A nanobody against a bacterial carrier domain

A single tryptophan sat in the target, a bacterial carrier domain-containing protein, on an acidic loop just ahead of a helix. That loop, the helix and a neighbouring short helix formed the site for a nanobody. Every structure here was a computed model, and every binding outcome a prediction drawn from it, not a measurement.

The target sequence: MNNIETKCVQLFSKIMGVPAKSIGDHSSPDTIEEWDSLLHVELIANLEKTFSIQISPEEGIELEDFKSIVSIVENKLH

The starting nanobody: QVQLQESGGGSVQAGGSLKLSCAASGRTSRIFAMGWFRQAPGQDREFVATIAFSGVTYYADSVKGRFTISRDNAKNTGYLQMNSLKPEDTAVYYCAAGRRQRIRSVDEVHYWGQGTQVTVSS

In silico complex, binder last:
Amino acid sequence: MNNIETKCVQLFSKIMGVPAKSIGDHSSPDTIEEWDSLLHVELIANLEKTFSIQISPEEGIELEDFKSIVSIVENKLH
Amino acid sequence: QVQLQESGGGSVQAGGSLKLSCAASGRTSRIFAMGWFRQAPGQDREFVATIAFSGVTYYADSVKGRFTISRDNAKNTGYLQMNSLKPEDTAVYYCAAGRRQRIRSVDEVHYWGQGTQVTVSS
Repeated sequence: MNNIETKCVQLFSKIMGVPAKSIGDHSSPDTIEEWDSLLHVELIANLEKTFSIQISPEEGIELEDFKSIVSIVENKLH
Repeated sequence: QVQLQESGGGSVQAGGSLKLSCAASGRTSRIFAMGWFRQAPGQDREFVATIAFSGVTYYADSVKGRFTISRDNAKNTGYLQMNSLKPEDTAVYYCAAGRRQRIRSVDEVHYWGQGTQVTVSS
């Protein structure tokens, strides 16, 4: 697990209130009950702050699982 | 867990307007996208419009420029403003909601309303 992915897991776990071990590539609102629309907005804001990136509303709709969250952070940090 | 209640259906003449509302109740924070589907007699339920929690919208080609979807997240309510109505818009309109950022097919819908009739006379 790379440094970016590790930070994303820790941030996701803290915001959603779920164990880090329960988070995988296919984790989504369908598999994580705690992942709701308000916490999703909070997650986006914290990703932007933590990594000093900007995620547009259009980009945000593509963040449907944990793998896509890690991918957008990696892409923004190129 | 989530209940959806439509209102605003009815009968109008071609060229007229209607505004549909969909009030969500229950565990409404589980809703990411809201949307509308419609079903004419003998047809499959077809996508009309969807709106993400962020406000990003998508429309079926047949309604672009005539219909406007919106939502009020504080009231947990979605709206469909339907202008320049045509007889081919006659259908039962269903409010839809999902745990995904957009709902464009019936497979993506997690919660359905009961439907409201819209009838457009020539």

Numbering ran sequentially along each chain, not by an antibody scheme. All substitutions were in the nanobody, and each trial was made on, and compared with, the best design so far, the parent sequence.

At the start, the nanobody's CDR1 lay against the target's W35, D36 and S37. CDR2 covered the target's V41, P57 and I61, while CDR3 brought arginines to its acidic D30, E62 and E64.

Trial 1. R30L and F32L, both in CDR1, had a negative predicted effect. R30 had formed a salt bridge with the target's E33, which leucine only grazed. F32 had rested against the target's P29, W35, D36, S37 and H40, and the smaller leucine lost the first two. Either loss could have mattered.

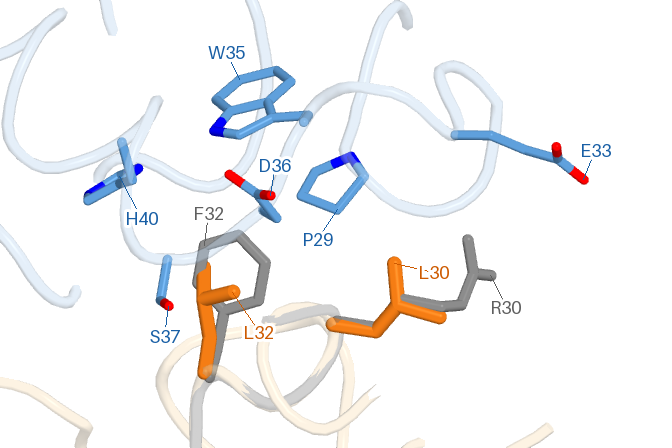
F32L and R30L near target P29, E33, W35 and H40, with old side chains gray, new ones orange and target residues blue. These views use one predicted model apiece and draw its polar contacts as dashes; the description keeps to bonds found in a majority of the models.

Trial 2. Q101L in CDR3 left the nanobody less likely to bind, by the model. Glutamine had hydrogen-bonded to the target's H40 and leaned on its I61. Leucine could not supply that bond, a possible reason why no reliable pose emerged.

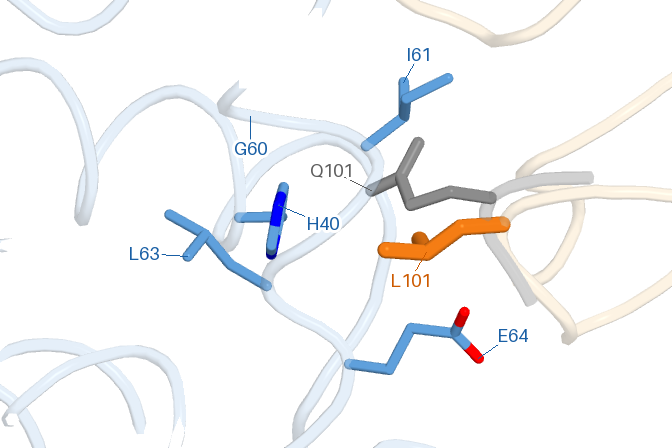
Q101L beside target H40, I61 and E64.

Trial 3. For S54L in CDR2, the predicted effect was positive. Serine had hardly reached the target's P57 and I61, whereas leucine settled against both, plus I44 and G60. Covering this nonpolar patch apparently outweighed a few contacts lost in CDR3. L54 entered the parent sequence.

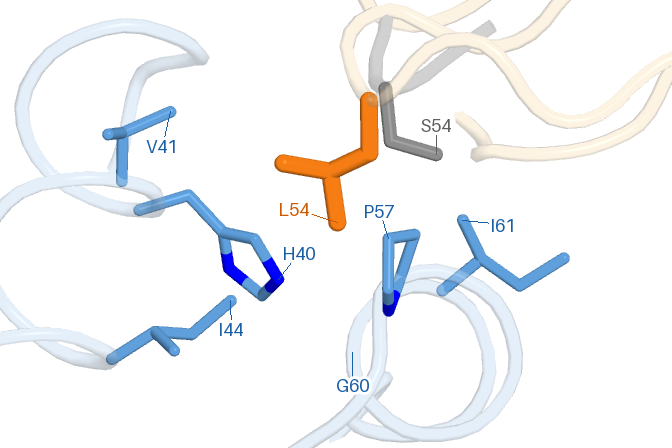
S54L among target I44, P57, G60 and I61.

Trial 4. With L54D, the model made binding less likely. Aspartate kept only the target's P57 from leucine's patch, although the CDR3 contacts returned. A short, charged side chain probably suited that greasy surface poorly.

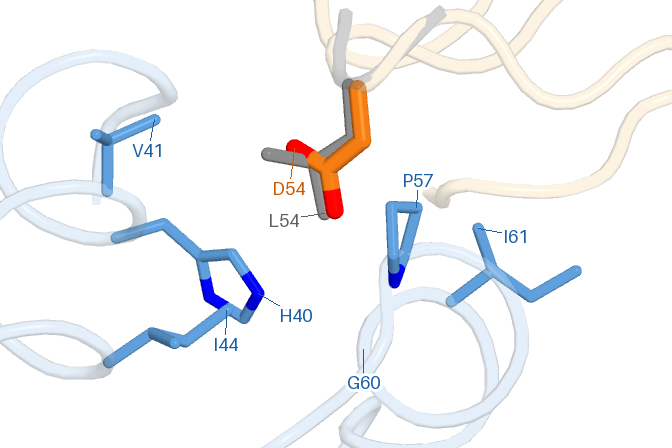
L54D among target I44, P57, G60 and I61.

Trial 5. R100L in CDR3 was predicted to have a negative effect. Arginine had made salt bridges to the target's D30 and E64, while leucine merely brushed D30. Positive charge seemed useful between these acids.

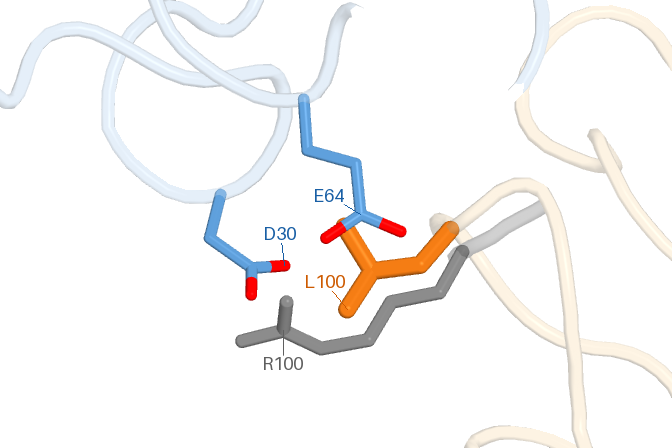
R100L with target D30 and E64.

Trial 6. V56T in CDR2 lowered the modelled likelihood of binding. Valine had packed against the target's P57, E58 and I61, and threonine retained only I61. The two are nearly the same shape, so trading a methyl for a hydroxyl was the likely cost.

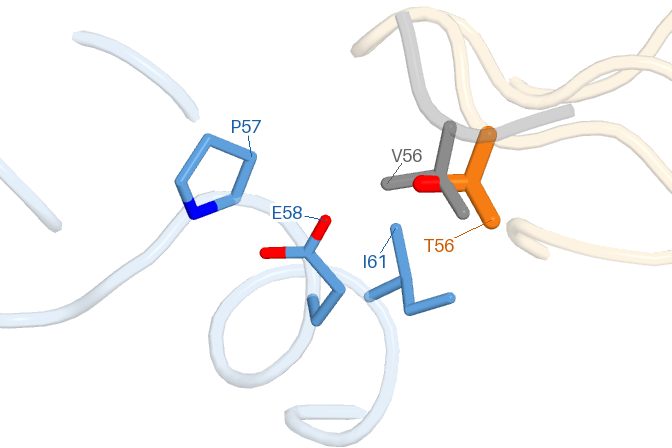
V56T facing target P57, E58 and I61.

Trial 7. The predicted effect of I31T in CDR1 was negative. Both residues made the same backbone hydrogen bond to the target's S37, so the contacts did not explain it.

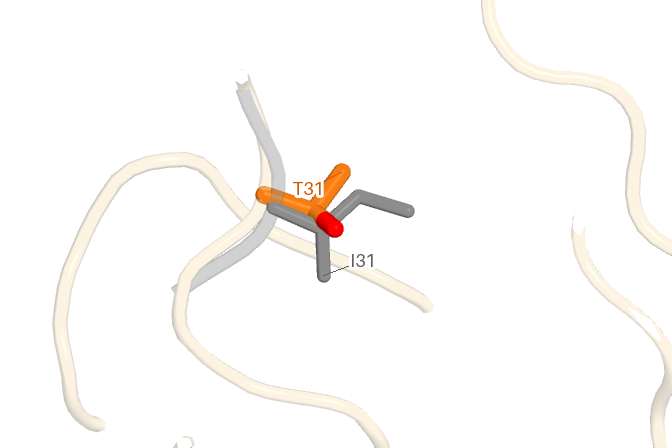
I31T, with no target residue close enough to be drawn.

Trial 8. F32Y and V56F together made the nanobody far less likely to bind, by the model, and no trustworthy pose was found. One added a hydroxyl to the ring lying by the target's W35, and the other put a bulky ring where valine had met its P57 and I61. Crowding at either spot was plausible.

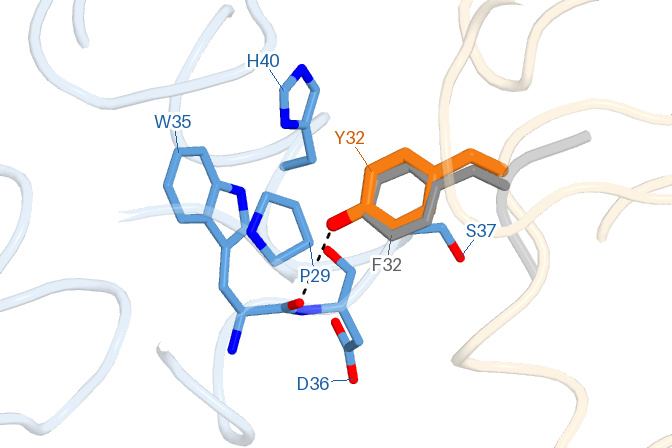
F32Y near target P29, W35, D36, S37 and H40.

Trial 9. S29Y, I31L, L54V and R102H had a negative predicted effect as a group. Tyrosine lost serine's hold on the target's D36 and S37, and valine scarcely reached leucine's patch. H102 traded salt bridges with the target's E62 and E64 for a hydrogen bond to E64 and packing on I61, while L31 kept its backbone bond. No single cause could be separated out.

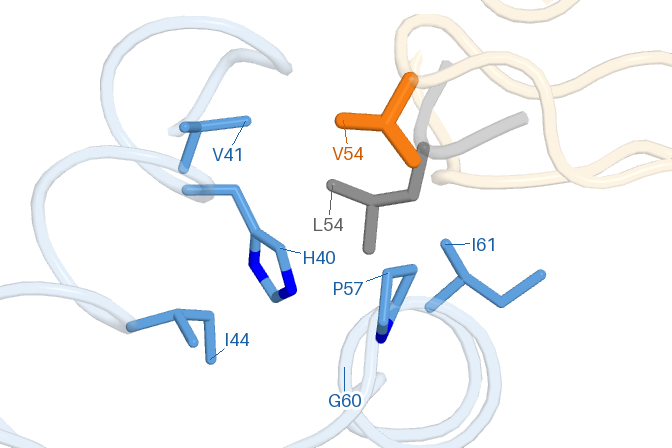
L54V near target V41, P57 and I61.

Trial 10. With S29T and R30F in CDR1, the model judged binding more likely. Threonine preserved serine's backbone bonds with the target's S37, hydrogen-bonded to its D36 and reached its L38. Phenylalanine lay against the target's E33, replacing arginine's bond to that residue's backbone. The added packing may have helped, though neither substitution was tested alone. Both were carried forward.

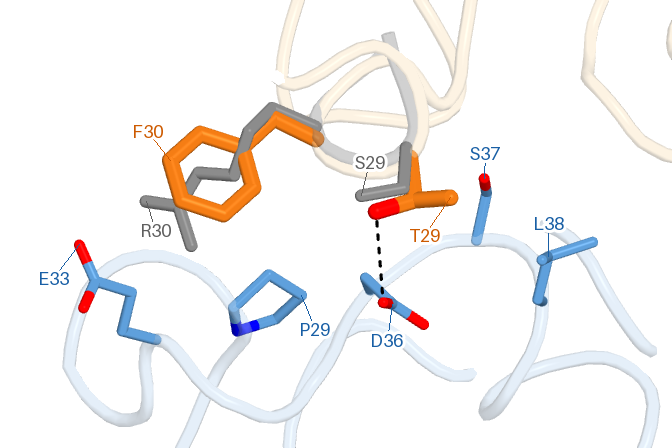
S29T and R30F with target E33, D36, S37 and L38.

Trial 11. Pairing I31V with L54I gave a negative predicted effect. V31 kept the backbone bond to the target's S37. Isoleucine still met the target's P57 and I61 but lost G60, so branching near the backbone may have fitted less well, although V31 could also have contributed.

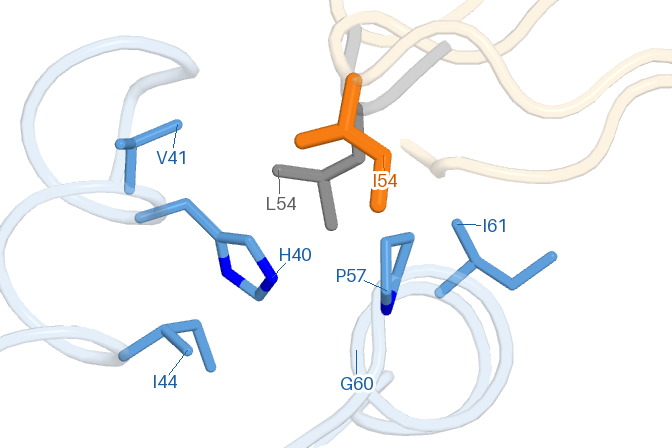
L54I near target P57, G60 and I61.

Trial 12. F53L in CDR2 left the predicted chance of binding about unchanged. Phenylalanine had covered the target's S37, L38 and V41, and leucine kept only S37. New contacts from the nanobody's Y58 and Q101 perhaps offset this and other losses. The parent sequence stayed as it was.

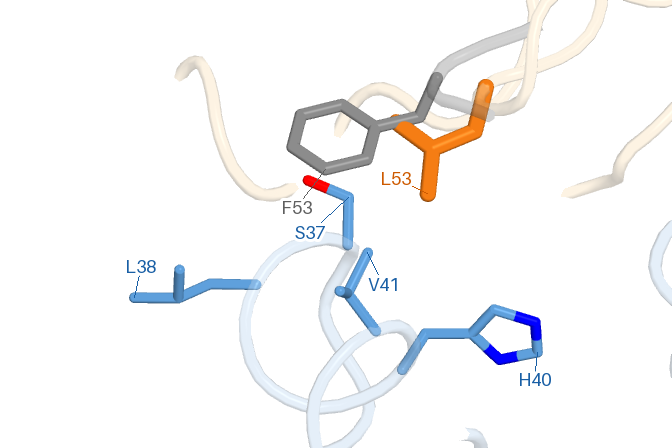
F53L beside target S37, L38 and V41.

Trial 13. The predicted effect of T29S, F30R, L54S and Q101M was strongly negative. The first three undid the substitutions adopted so far, giving up contact with the target's L38 and most of the hold on its P57 patch. Methionine touched the target's P29, H40, I61 and E64, more than glutamine had, yet the combination still fell well short.

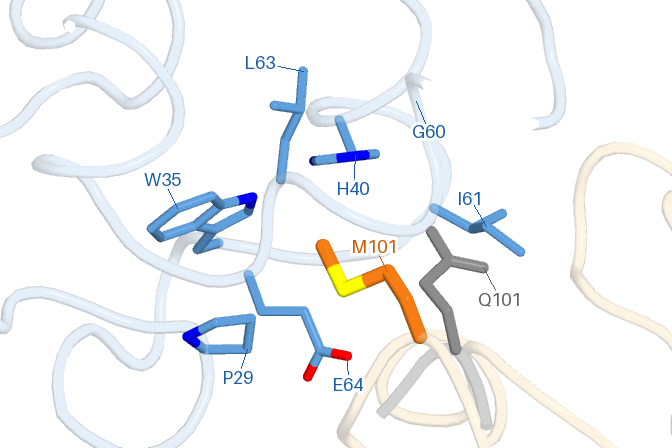
Q101M among target P29, H40, I61 and E64.

Trial 14. I31V, F53L, R104L and H110D made the nanobody more likely to bind, by the model. V31 lost its backbone bond to the target's S37, L53 lay against S37 and H40, and position 104 still had no stable contact. D110 even sat near the like-charged target D30. Elsewhere, the nanobody's A52 and R102 gained the target's I61 and Q101 gained its E64, while L54 kept only P57 and R100 lost its salt bridge to E64. These mixed shifts did not clearly explain the gain. All four substitutions joined the parent sequence.

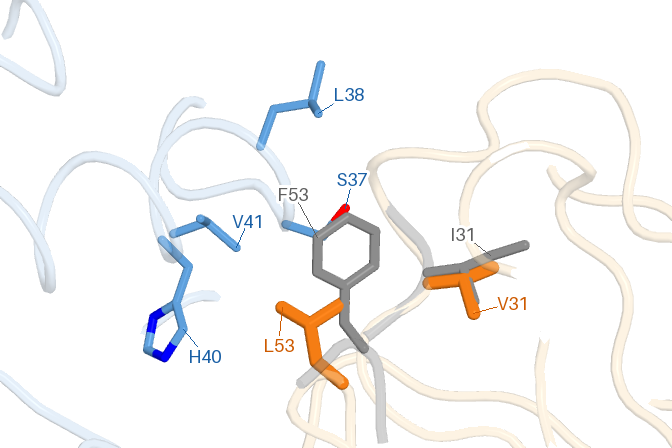
F53L and I31V with target S37, L38, H40 and V41.

Trial 15. R27L in CDR1 with V56I made binding much less likely in the model, which found no dependable pose. R27 had only skimmed the target's E33, whereas V56 had nestled against its P57, E58 and I61. Isoleucine may have been too large there, but the lost charge could not be excluded.

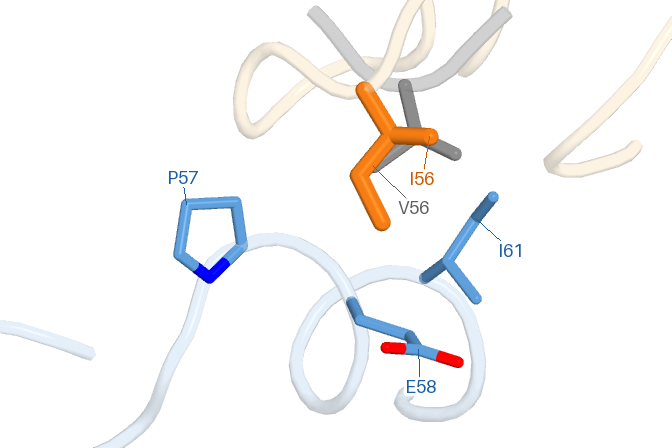
V56I facing target P57, E58 and I61.

Trial 16. Y58R in CDR2, with R99V, R100N and R102D in CDR3, had a large negative predicted effect. No pose was convincing. R99 had hydrogen-bonded to the target's backbone at P29, E33 and W35, which a valine side chain could not do, and Y58 and R102 had both touched its I61. Stripping positive charge from CDR3 probably also hurt against so acidic a surface.

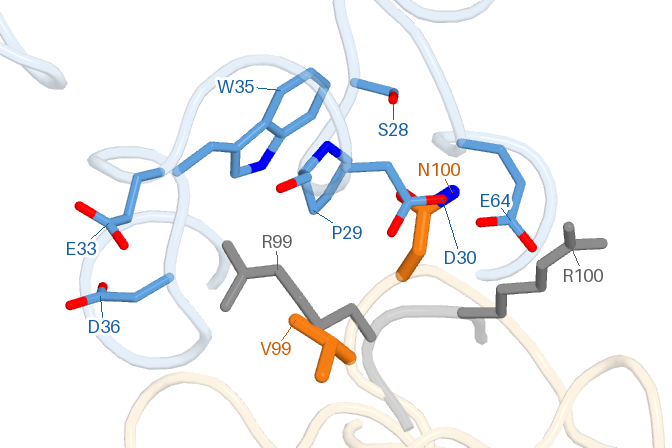
R99V and R100N laid onto the parent's pose, near target P29, D30, E33, W35 and E64.

Trial 17. After L54E, the nanobody was far less likely to bind, by the model, and had no settled pose. Leucine had by now been touching only the target's P57, but the surroundings remained nonpolar, with acidic residues nearby. As with aspartate, negative charge seemed unwelcome.

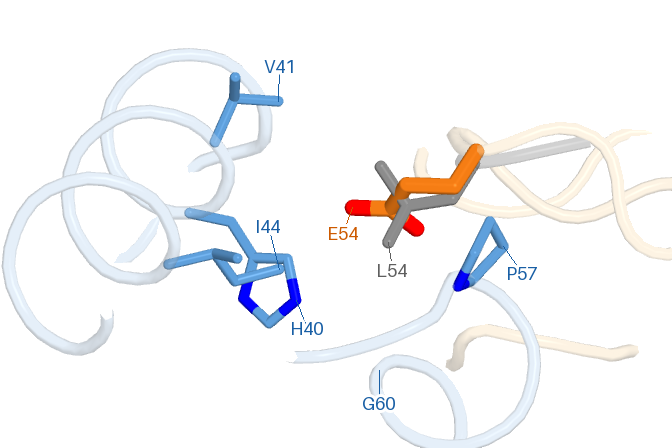
L54E laid onto the parent's pose, near target I44, P57 and G60.

Trial 18. For V56I with R100E, the predicted effect was sharply negative. Again no reliable pose formed. Isoleucine enlarged the side chain facing the target's P57, and glutamate put negative charge where arginine had loosely approached its D30 and E64. V56I had now appeared in two large setbacks, though never alone.

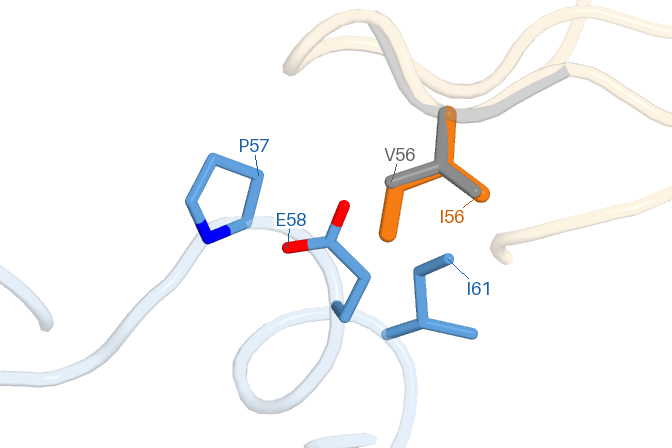
V56I laid onto the parent's pose, facing target P57, E58 and I61.

The best design came from trial 14 and carried S29T, R30F, I31V, F53L, S54L, R104L and H110D. It was predicted to be far more likely to bind than the starting nanobody, and its interface was modelled with confidence.

Its sequence: QVQLQESGGGSVQAGGSLKLSCAASGRTTFVFAMGWFRQAPGQDREFVATIALLGVTYYADSVKGRFTISRDNAKNTGYLQMNSLKPEDTAVYYCAAGRRQRILSVDEVDYWGQGTQVTVSS

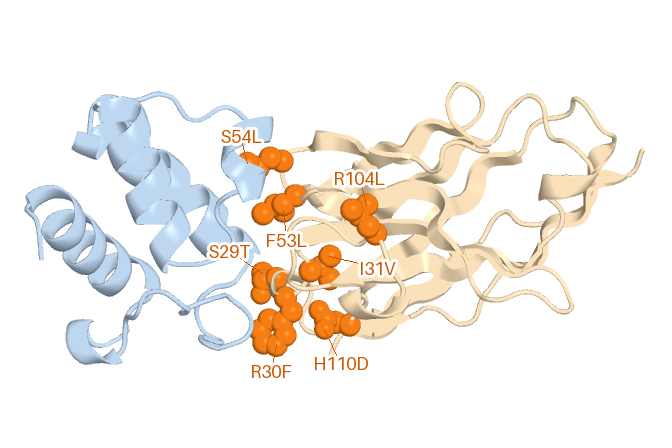
The whole final complex, with the target pale blue, the nanobody pale orange and side chains that differ from the start as orange spheres.

For this target, the predictions favored a small hydroxyl side chain at nanobody position 29, holding the target's D36 and S37, and phenylalanine at 32, against its P29, W35 and H40. T29 and F30 were favored as a pair. Over the target's P57 and I61, the model preferred nonpolar side chains of the proper size, leucine at 54 and valine at 56, while 53 accepted phenylalanine or leucine. In CDR3, it favored keeping R99 for the target's loop backbone, R100 near its acids and Q101 for its H40.

The predictions argued against acids at 54, threonine at 31 or 56, and leucine at 100 or 101. Larger side chains at 56 and acids at 100 or 102 also looked unfavorable, though only in combination with other substitutions.